The problem at this site on Spodoptera galectin was how to grip a surface made largely of small side chains, prolines and accessible backbone, with some methionine and aspartate mixed in. A binder has to cover the nonpolar parts without burying polar groups that then lack a partner.

Target sequence: MTTVDTPVVPYTGIIPGGMYPGRIIKVKGGISPSANRFSTNFKCGGSDDNAFHFNPRFGDQCIIRNAYIHGSWGTREASGGMPLAVGGMFEIVFHCHHDCFQVSVNGKHFCDFPHRLPYHRITHLMVDGDIMIQQITFEGPKPPLEIAKFVASTAAV

Starting nanobody (VHH): QVQLQESGGGLVQAGGSLRLSCAASGITVSKKQMAWYRQTPGKQRERIAIINRFDFLLYVDSVKGRFTISRDDAKNTMYLQMNSLIPEDTAVYYCNLAMVRGLVQVEFWGRGTQVTVSS

Here is the predicted structure of the unmutated complex.
């Protein structure tokens, strides 16, 4: 478990241990009373690729989800409405699964975002916009390589 | 080069008020994330108030409603107005300024000012 306390926005940091199924990333903080938008971004190091752009837009009253791949934005997903309010607090939980990111907003399921890039390419979290971050938490046990050890053990005489 | 200098601390009776100042030189306070911390002997330094680049304010519960953080860009100074002081507010108060340089968060600290609240 790794915690980042009240980092400056814009924030950029390495995701400790990387992205894998079972990884949970929590971002909590406060939204400016005059906020227009903010974003969380799962970035792929060594490239401009953004595997998951999660972008609350208060002017449009929606949360845009998209990916930036090989120099262009993909098809945006905008369903689900706007569960966040300007001047309010937020907690957004990203739970990496084999097939998608499961996203909860303020304790309620908001969306599933199917992977558009392999999750293992994700190296950095970026957070920017009209917010203050109170805490970022990196959780979730990394799966052990026990399957490889188990196969080797059963092959022994 | 970058210096933060706190002032306005001192001895005050419970129920009283103080205004702390944090004057900056070598860096502007405008649009920076700045904070007030306090530390009592034997305890870890506690962040009690923050102002961010959009003037969004955050306070810990123990000071909410009693303390007000603000800044004056023209004087390059951040303030902490402390009202309804109680003996538990006795501490050394520190000014903090944080910014991003490249991919790294950089922080600057003042030397602190003592606040003593008598019962």
């Amino acid at each position: 478990m790794t915690t980042v306390d009240t980092p400056v926005v814009p924030y950029t940091g390495i995701i400790p241990g990387g992205m894998y199924p079972g990884r949970i990333i929590k971002v909590k903080g406060g939204i400016s009373p005059s906020a227009n938008r903010f974003s969380t971004n799962f970035k792929c190091g060594g490239s401009d690729d953004n595997a998951f752009h999660f972008n609350p837009r208060f002017g449009d009253q929606c949360i845009i989800r998209n990916a930036y791949i090989h120099g262009s934005w993909g098809t945006r997903e905008a369903s689900g409405g706007m569960p966040l309010a300007v001047g309010g607090m937020f907690e957004i939980v990203f739970h990496c699964h084999h097939d998608c990111f499961q996203v909860s907003v303020n304790g309620k399921h908001f969306c599933d975002f199917p992977h558009r890039l392999p999750y293992h390419r994700i190296t950095h979290l970026m957070v920017d916009g009209d917010i203050m971050i109170q805490q970022i938490t990196f959780e979730g046990p990394k799966p052990p390589l026990e399957i490889a050890k188990f196969v080797a053990s059963t092959a022994a005489v | 080069q970058v210096q933060l200098q706190e002032s306005g601390g001192g001895l005050v009776q419970a129920g009283g008020s103080l205004r702390l100042s944090c004057a900056a030189s070598g860096i502007t306070v405008s649009k920076k994330q700045m904070a007030w911390y306090r530390q009592t002997p034997g305890k870890q330094r506690e962040r009690i108030a923050i102002i961010n680049r959009f003037d969004f304010l955050l306070y810990v519960d123990s000071v909410k409603g009693r303390f007000t953080i603000s800044r004056d860009d023209a004087k390059n100074t951040m303030y902490l107005q402390m009202n309804s002081l109680i003996p538990e507010d006795t501490a050394v108060y520190y000014c903090n300024l944080a910014m991003v340089r490249g991919l790294v968060q950089v922080e600057f600290w003042g030397r602190g000012t003592q606040v003593t609240v008598s019962s």

Numbering runs sequentially along each chain, not by an antibody scheme. Every structure and binding effect here was computed, and nothing was measured.

In the starting model, binder Q33 and Q105 hydrogen-bonded to the backbone of target T6 and V8, respectively, and binder framework residue R47 formed a salt bridge with target D5. The binder's CDR2 covered a neighboring patch around target M132. Each variant was built on the best design so far, which I call the reference.

Bottom line on N52V+Q105Y: much poorer predicted binding. In CDR2, N52 had hydrogen-bonded to the backbone of target I131 and touched M132, while Q105 in CDR3 had lain against target P7 and V8 as it made its backbone bond. The variant could not be placed reliably. Valine cannot make a side-chain hydrogen bond and tyrosine is much bulkier than glutamine, so either change could have been responsible.

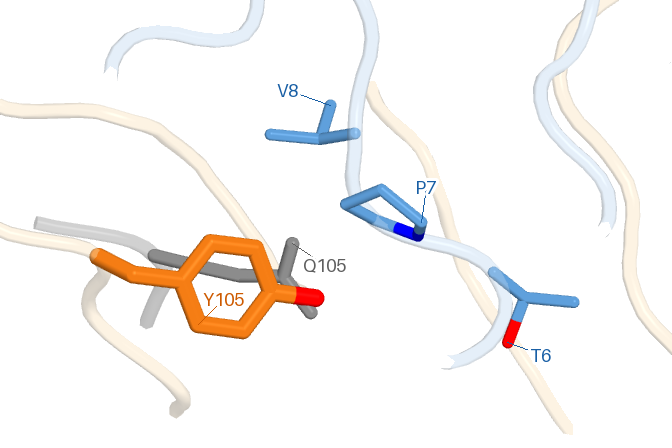
Q105Y beside target T6, P7 and V8, with the old side chain gray, the new one orange and target residues blue. Here and below, any dashes link polar atoms that lie close in one sampled model; the text goes by what most predictions agree on, which may be fewer bonds.

Looking at F56N, the predicted verdict was strongly unfavorable. The CDR2 phenylalanine had spread across target G30, I31, S32, P33 and M132, and with asparagine no convincing complex emerged. A flat ring suits the surface over a glycine, and a small polar amide probably could not replace that packing.

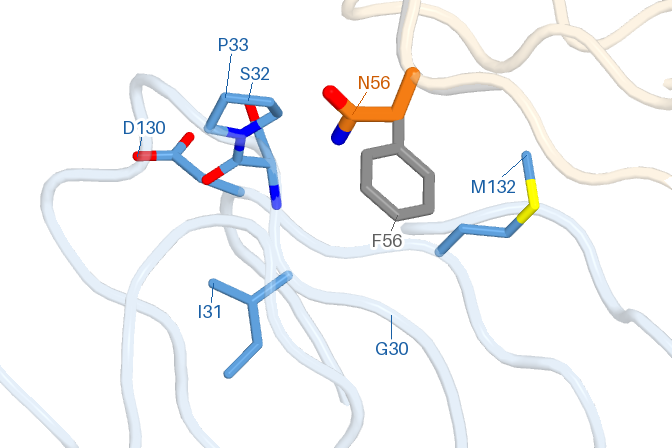
F56N laid onto the reference pose, with target G30 to P33, D130 and M132.

My note on F54L read "probably a better binder", and it became the reference. This CDR2 position went from contacting target G129 and D130 to contacting only D130. The ring was evidently dispensable, although the contacts did not explain the gain.

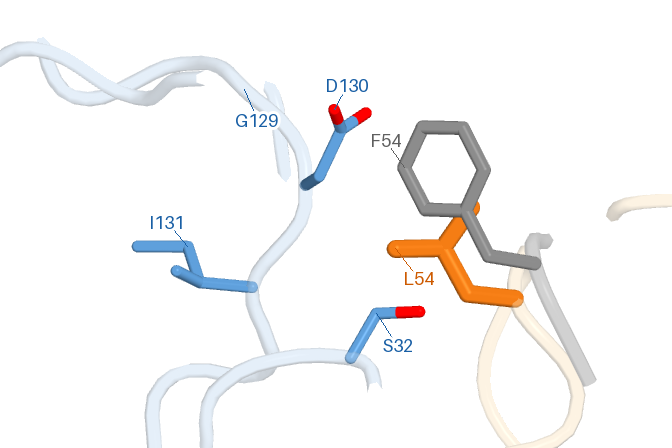
F54L near target S32, G129, D130 and I131.

Judged against the new reference, the F56R variant's predicted hold was far looser. The binder's ring had rested on target G30, I31, S32 and M132, whereas arginine gave no dependable binding mode. Arginine has plenty of length, but its flexibility and charge probably made it a poor cover for this uncharged patch.

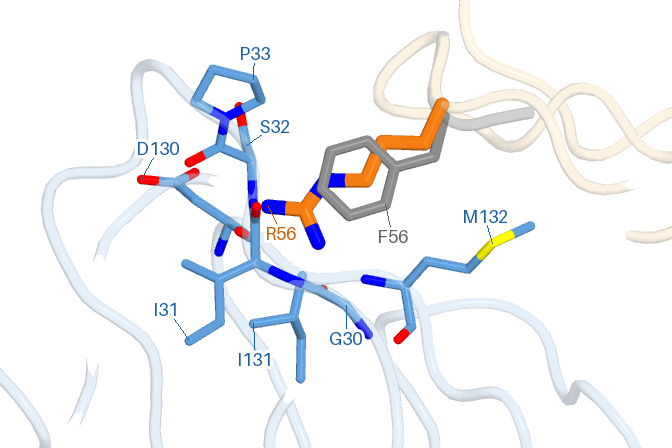
F56R overlaid on the reference pose, near target G30 to P33 and D130 to M132.

It seemed from the modelling that F56W bound much less strongly than the reference. Phenylalanine's fit against target G30 to S32 and M132 gave way to an uncertain placement of the binder. Aromatic character alone was therefore not enough, and I suspect the larger indole had the wrong shape.

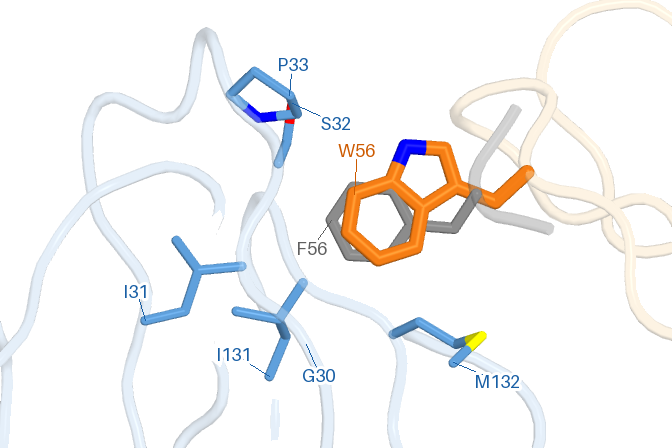
F56W with target G30 to P33, I131 and M132.

In terms of predicted binding, Q33L was a large step backward. In CDR1, Q33 had both bonded to the backbone of target T6 and leaned on V8, and the variant had no trustworthy pose. Leucine could in principle supply the nonpolar contact, but it would leave that backbone group without its partner.

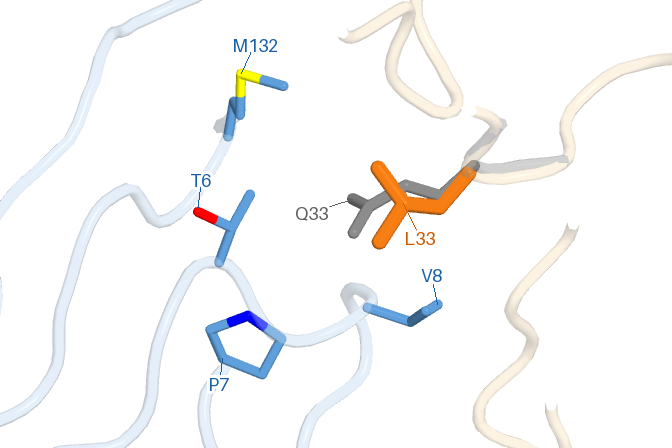
Q33L superimposed on the reference pose, beside target T6, P7, V8 and M132.

The bottom line on Q33N+Q105E was far poorer computed binding. Both binder glutamines had reached the target backbone, at T6 and V8, and no clear arrangement replaced those contacts. The changes look conservative, but asparagine shortens the reach and glutamate trades a hydrogen-bond donor for a negative charge. Their effects could not be separated.

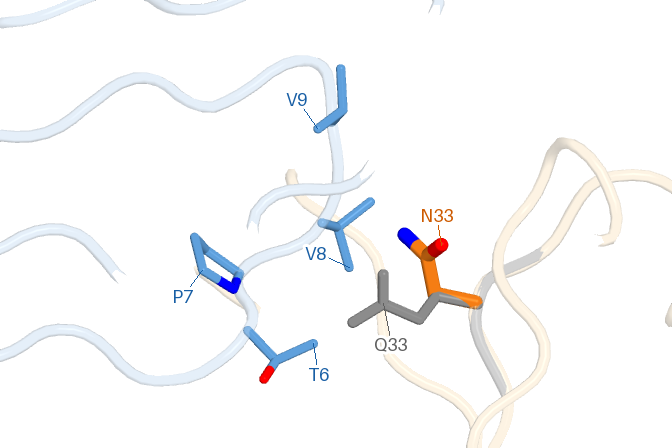
Q33N laid onto the reference pose, along target T6 to V9.

For F56W+V100I, the modelled verdict was heavily unfavorable. Binder F56 had covered the patch around target G30, and V100 in CDR3 had touched target V8. The new contacts were too uncertain to read. Since F56W had already done badly alone, this said little about isoleucine at position 100.

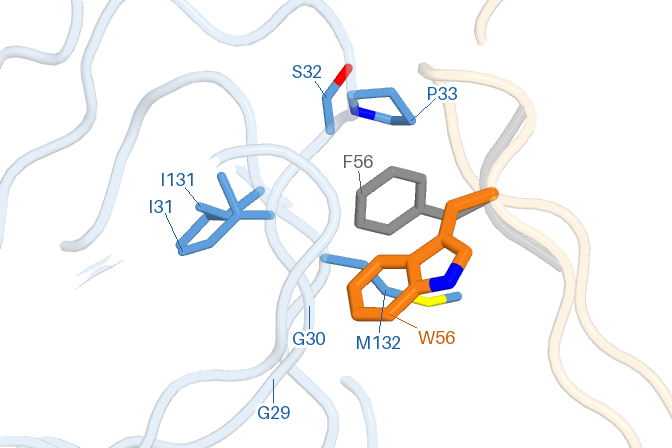
F56W overlaid on the reference pose, with target G29 to P33, I131 and M132.

F56G went down as probably a much worse binder. Glycine removed the whole side chain that had met target G30 to S32 and M132, and the model found no secure placement. Lost packing was the simplest explanation, perhaps compounded by a floppier CDR2.

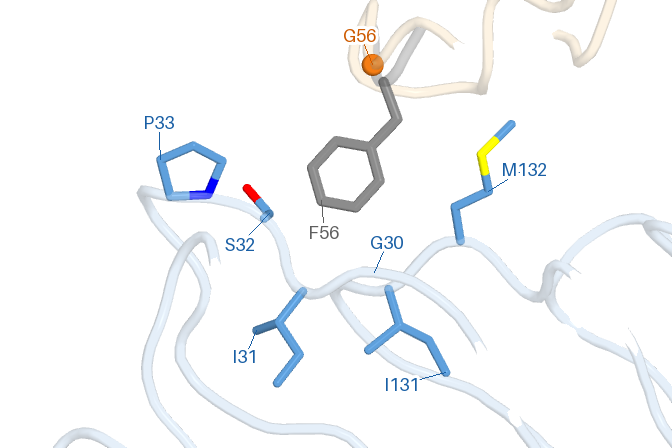
F56G superimposed on the reference pose, facing target G30 to P33, I131 and M132.

Compared with the reference, A98Y had a far looser predicted grip. This CDR3 alanine had only grazed target V8, and tyrosine yielded no credible complex. A lightly contacting residue does not necessarily have space around it, and the large ring may have crowded the target or neighboring binder residues.

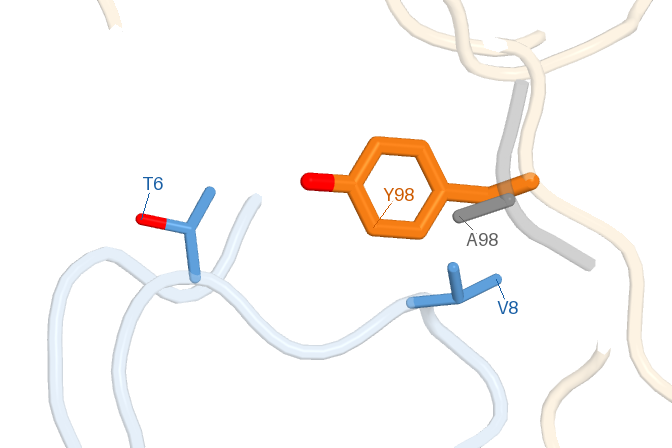
A98Y near target T6 and V8.

The M99Y variant appeared, by prediction, to bind less strongly than the reference. Methionine and tyrosine at this CDR3 position both merely brushed target V8, so the direct contacts did not account for the decline.

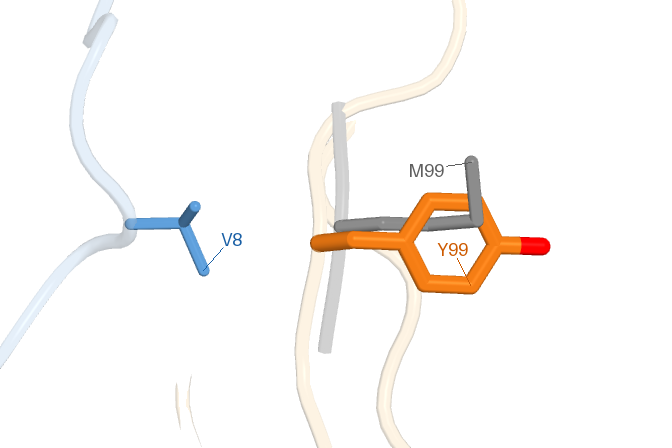
M99Y with target V8.

For computed binding, L54P was an improvement, and it was carried forward. Leucine had touched target D130, whereas proline made no lasting target contact, and the interface shifted elsewhere. In the binder framework, Y37 gained a hydrogen bond to target D5, and R47 gained packing against target Q134 and a bond to its backbone. Meanwhile, binder N52 lost its bond to the target I131 backbone, and binder R53 lost its bond to the target V9 backbone and its salt bridge with D128. Proline restricts the main chain, so it may have reshaped CDR2 and let the framework sit closer.

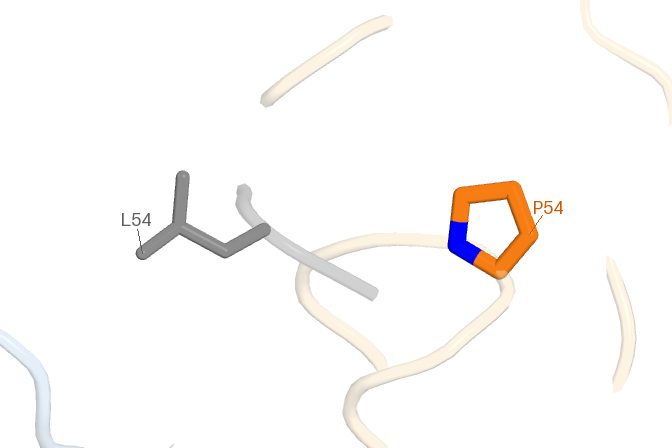
L54P with the old binder laid onto the new pose and no target residue near enough to draw.

Bottom line on Q105L: much weaker expected binding. Glutamine had combined packing on target P7 and V8 with a bond to the V8 backbone, and leucine left the docking unresolved. As a single change, this pointed to a need for the amide, which a purely greasy side chain cannot imitate.

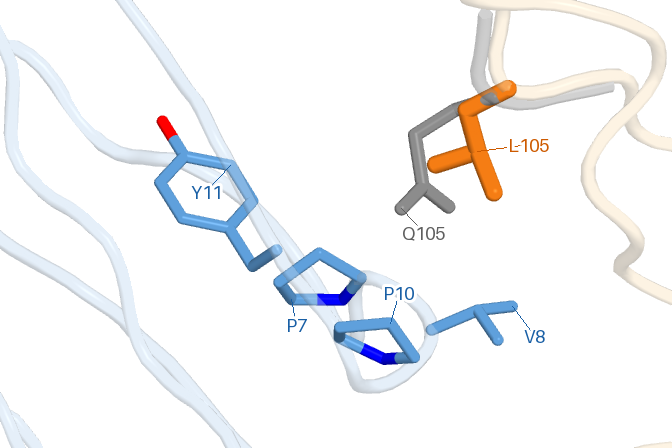
Q105L laid onto the reference pose, with target P7, V8, P10 and Y11.

Looking at V100M, the computed verdict was sharply unfavorable. Methionine still packed against target V8, as valine had, but binder Q105 lost its own packing there. The longer hydrophobic side chain may have competed with Q105 for the same small surface.

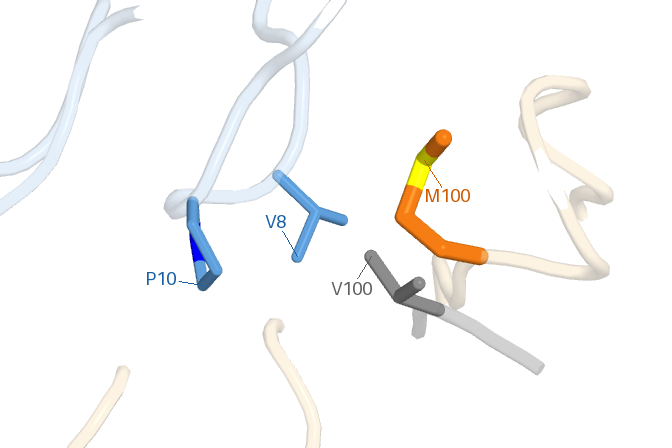
V100M beside target V8 and P10.

Judged against the reference, N52L+V100R had a far firmer predicted hold, and both changes were kept. Binder L52 retained the contact with target M132. Asparagine there had already lost its backbone bond when P54 came in, so a nonpolar neighbor for methionine plausibly cost little and fitted better. Binder R100 exchanged valine's packing on target V8 for a hydrogen bond to the backbone of target P10. Unlike methionine, arginine has a polar tip, which may have drawn it clear of Q105. Neither change was tested alone, so the credit belonged to the pair.

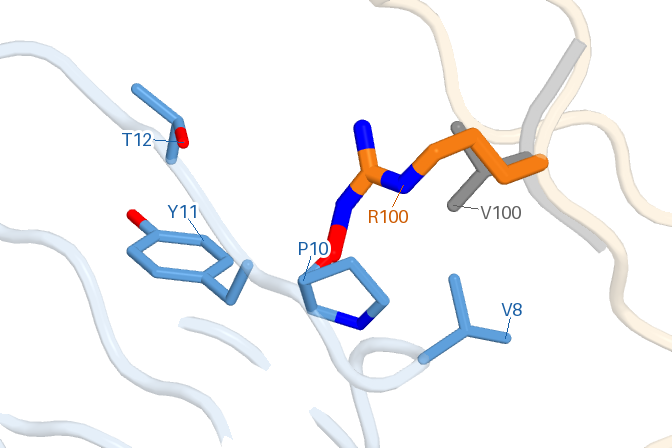
V100R with target V8, P10, Y11 and T12.

It seemed from the prediction that Q105I bound far less strongly than this reference. Binder Q105 had still held target P7 and V8, and with isoleucine no reliable pose was found. As with leucine, losing the hydrogen bond to the V8 backbone was the likely cause.

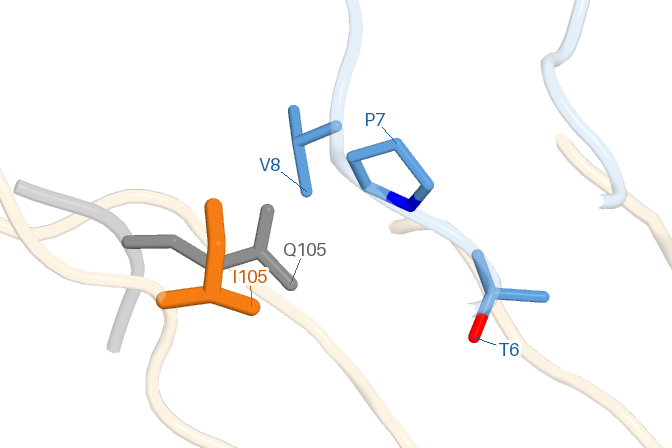
Q105I beside target T6, P7 and V8.

The best design overall carried N52L+F54P+V100R, with position 54 reached by way of leucine. It was predicted to bind far better than the start, and its interface was modelled with confidence.

Final sequence: QVQLQESGGGLVQAGGSLRLSCAASGITVSKKQMAWYRQTPGKQRERIAIILRPDFLLYVDSVKGRFTISRDDAKNTMYLQMNSLIPEDTAVYYCNLAMRRGLVQVEFWGRGTQVTVSS

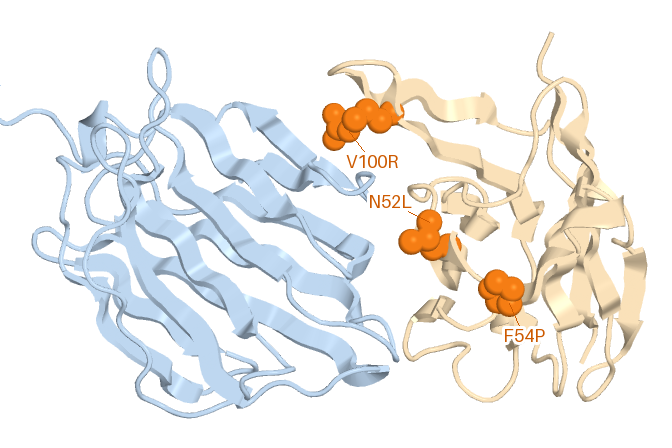
The final complex, with the target pale blue, the binder pale orange and the side chains changed by N52L+F54P+V100R as orange spheres.

For this target, the predictions favored a binder that hydrogen-bonded to the backbone of the N-terminal stretch. That meant glutamines at binder positions 33 and 105, facing target T6 and V8, with framework Y37 and R47 engaging target D5. They also favored a nonpolar cover for target M132 from binder I50, F56 and L58, with phenylalanine specifically at 56, lying across target G30 to P33. Leucine at 52 and arginine at 100 were favored together, the former against target M132 and the latter reaching the target P10 backbone. Proline was preferred at 54, probably for loop shape.

The things to avoid, by the same predictions, were replacing either glutamine with a hydrophobic residue, making F56 smaller, larger or charged, putting tyrosine at binder position 98 or 99, and placing methionine at 100.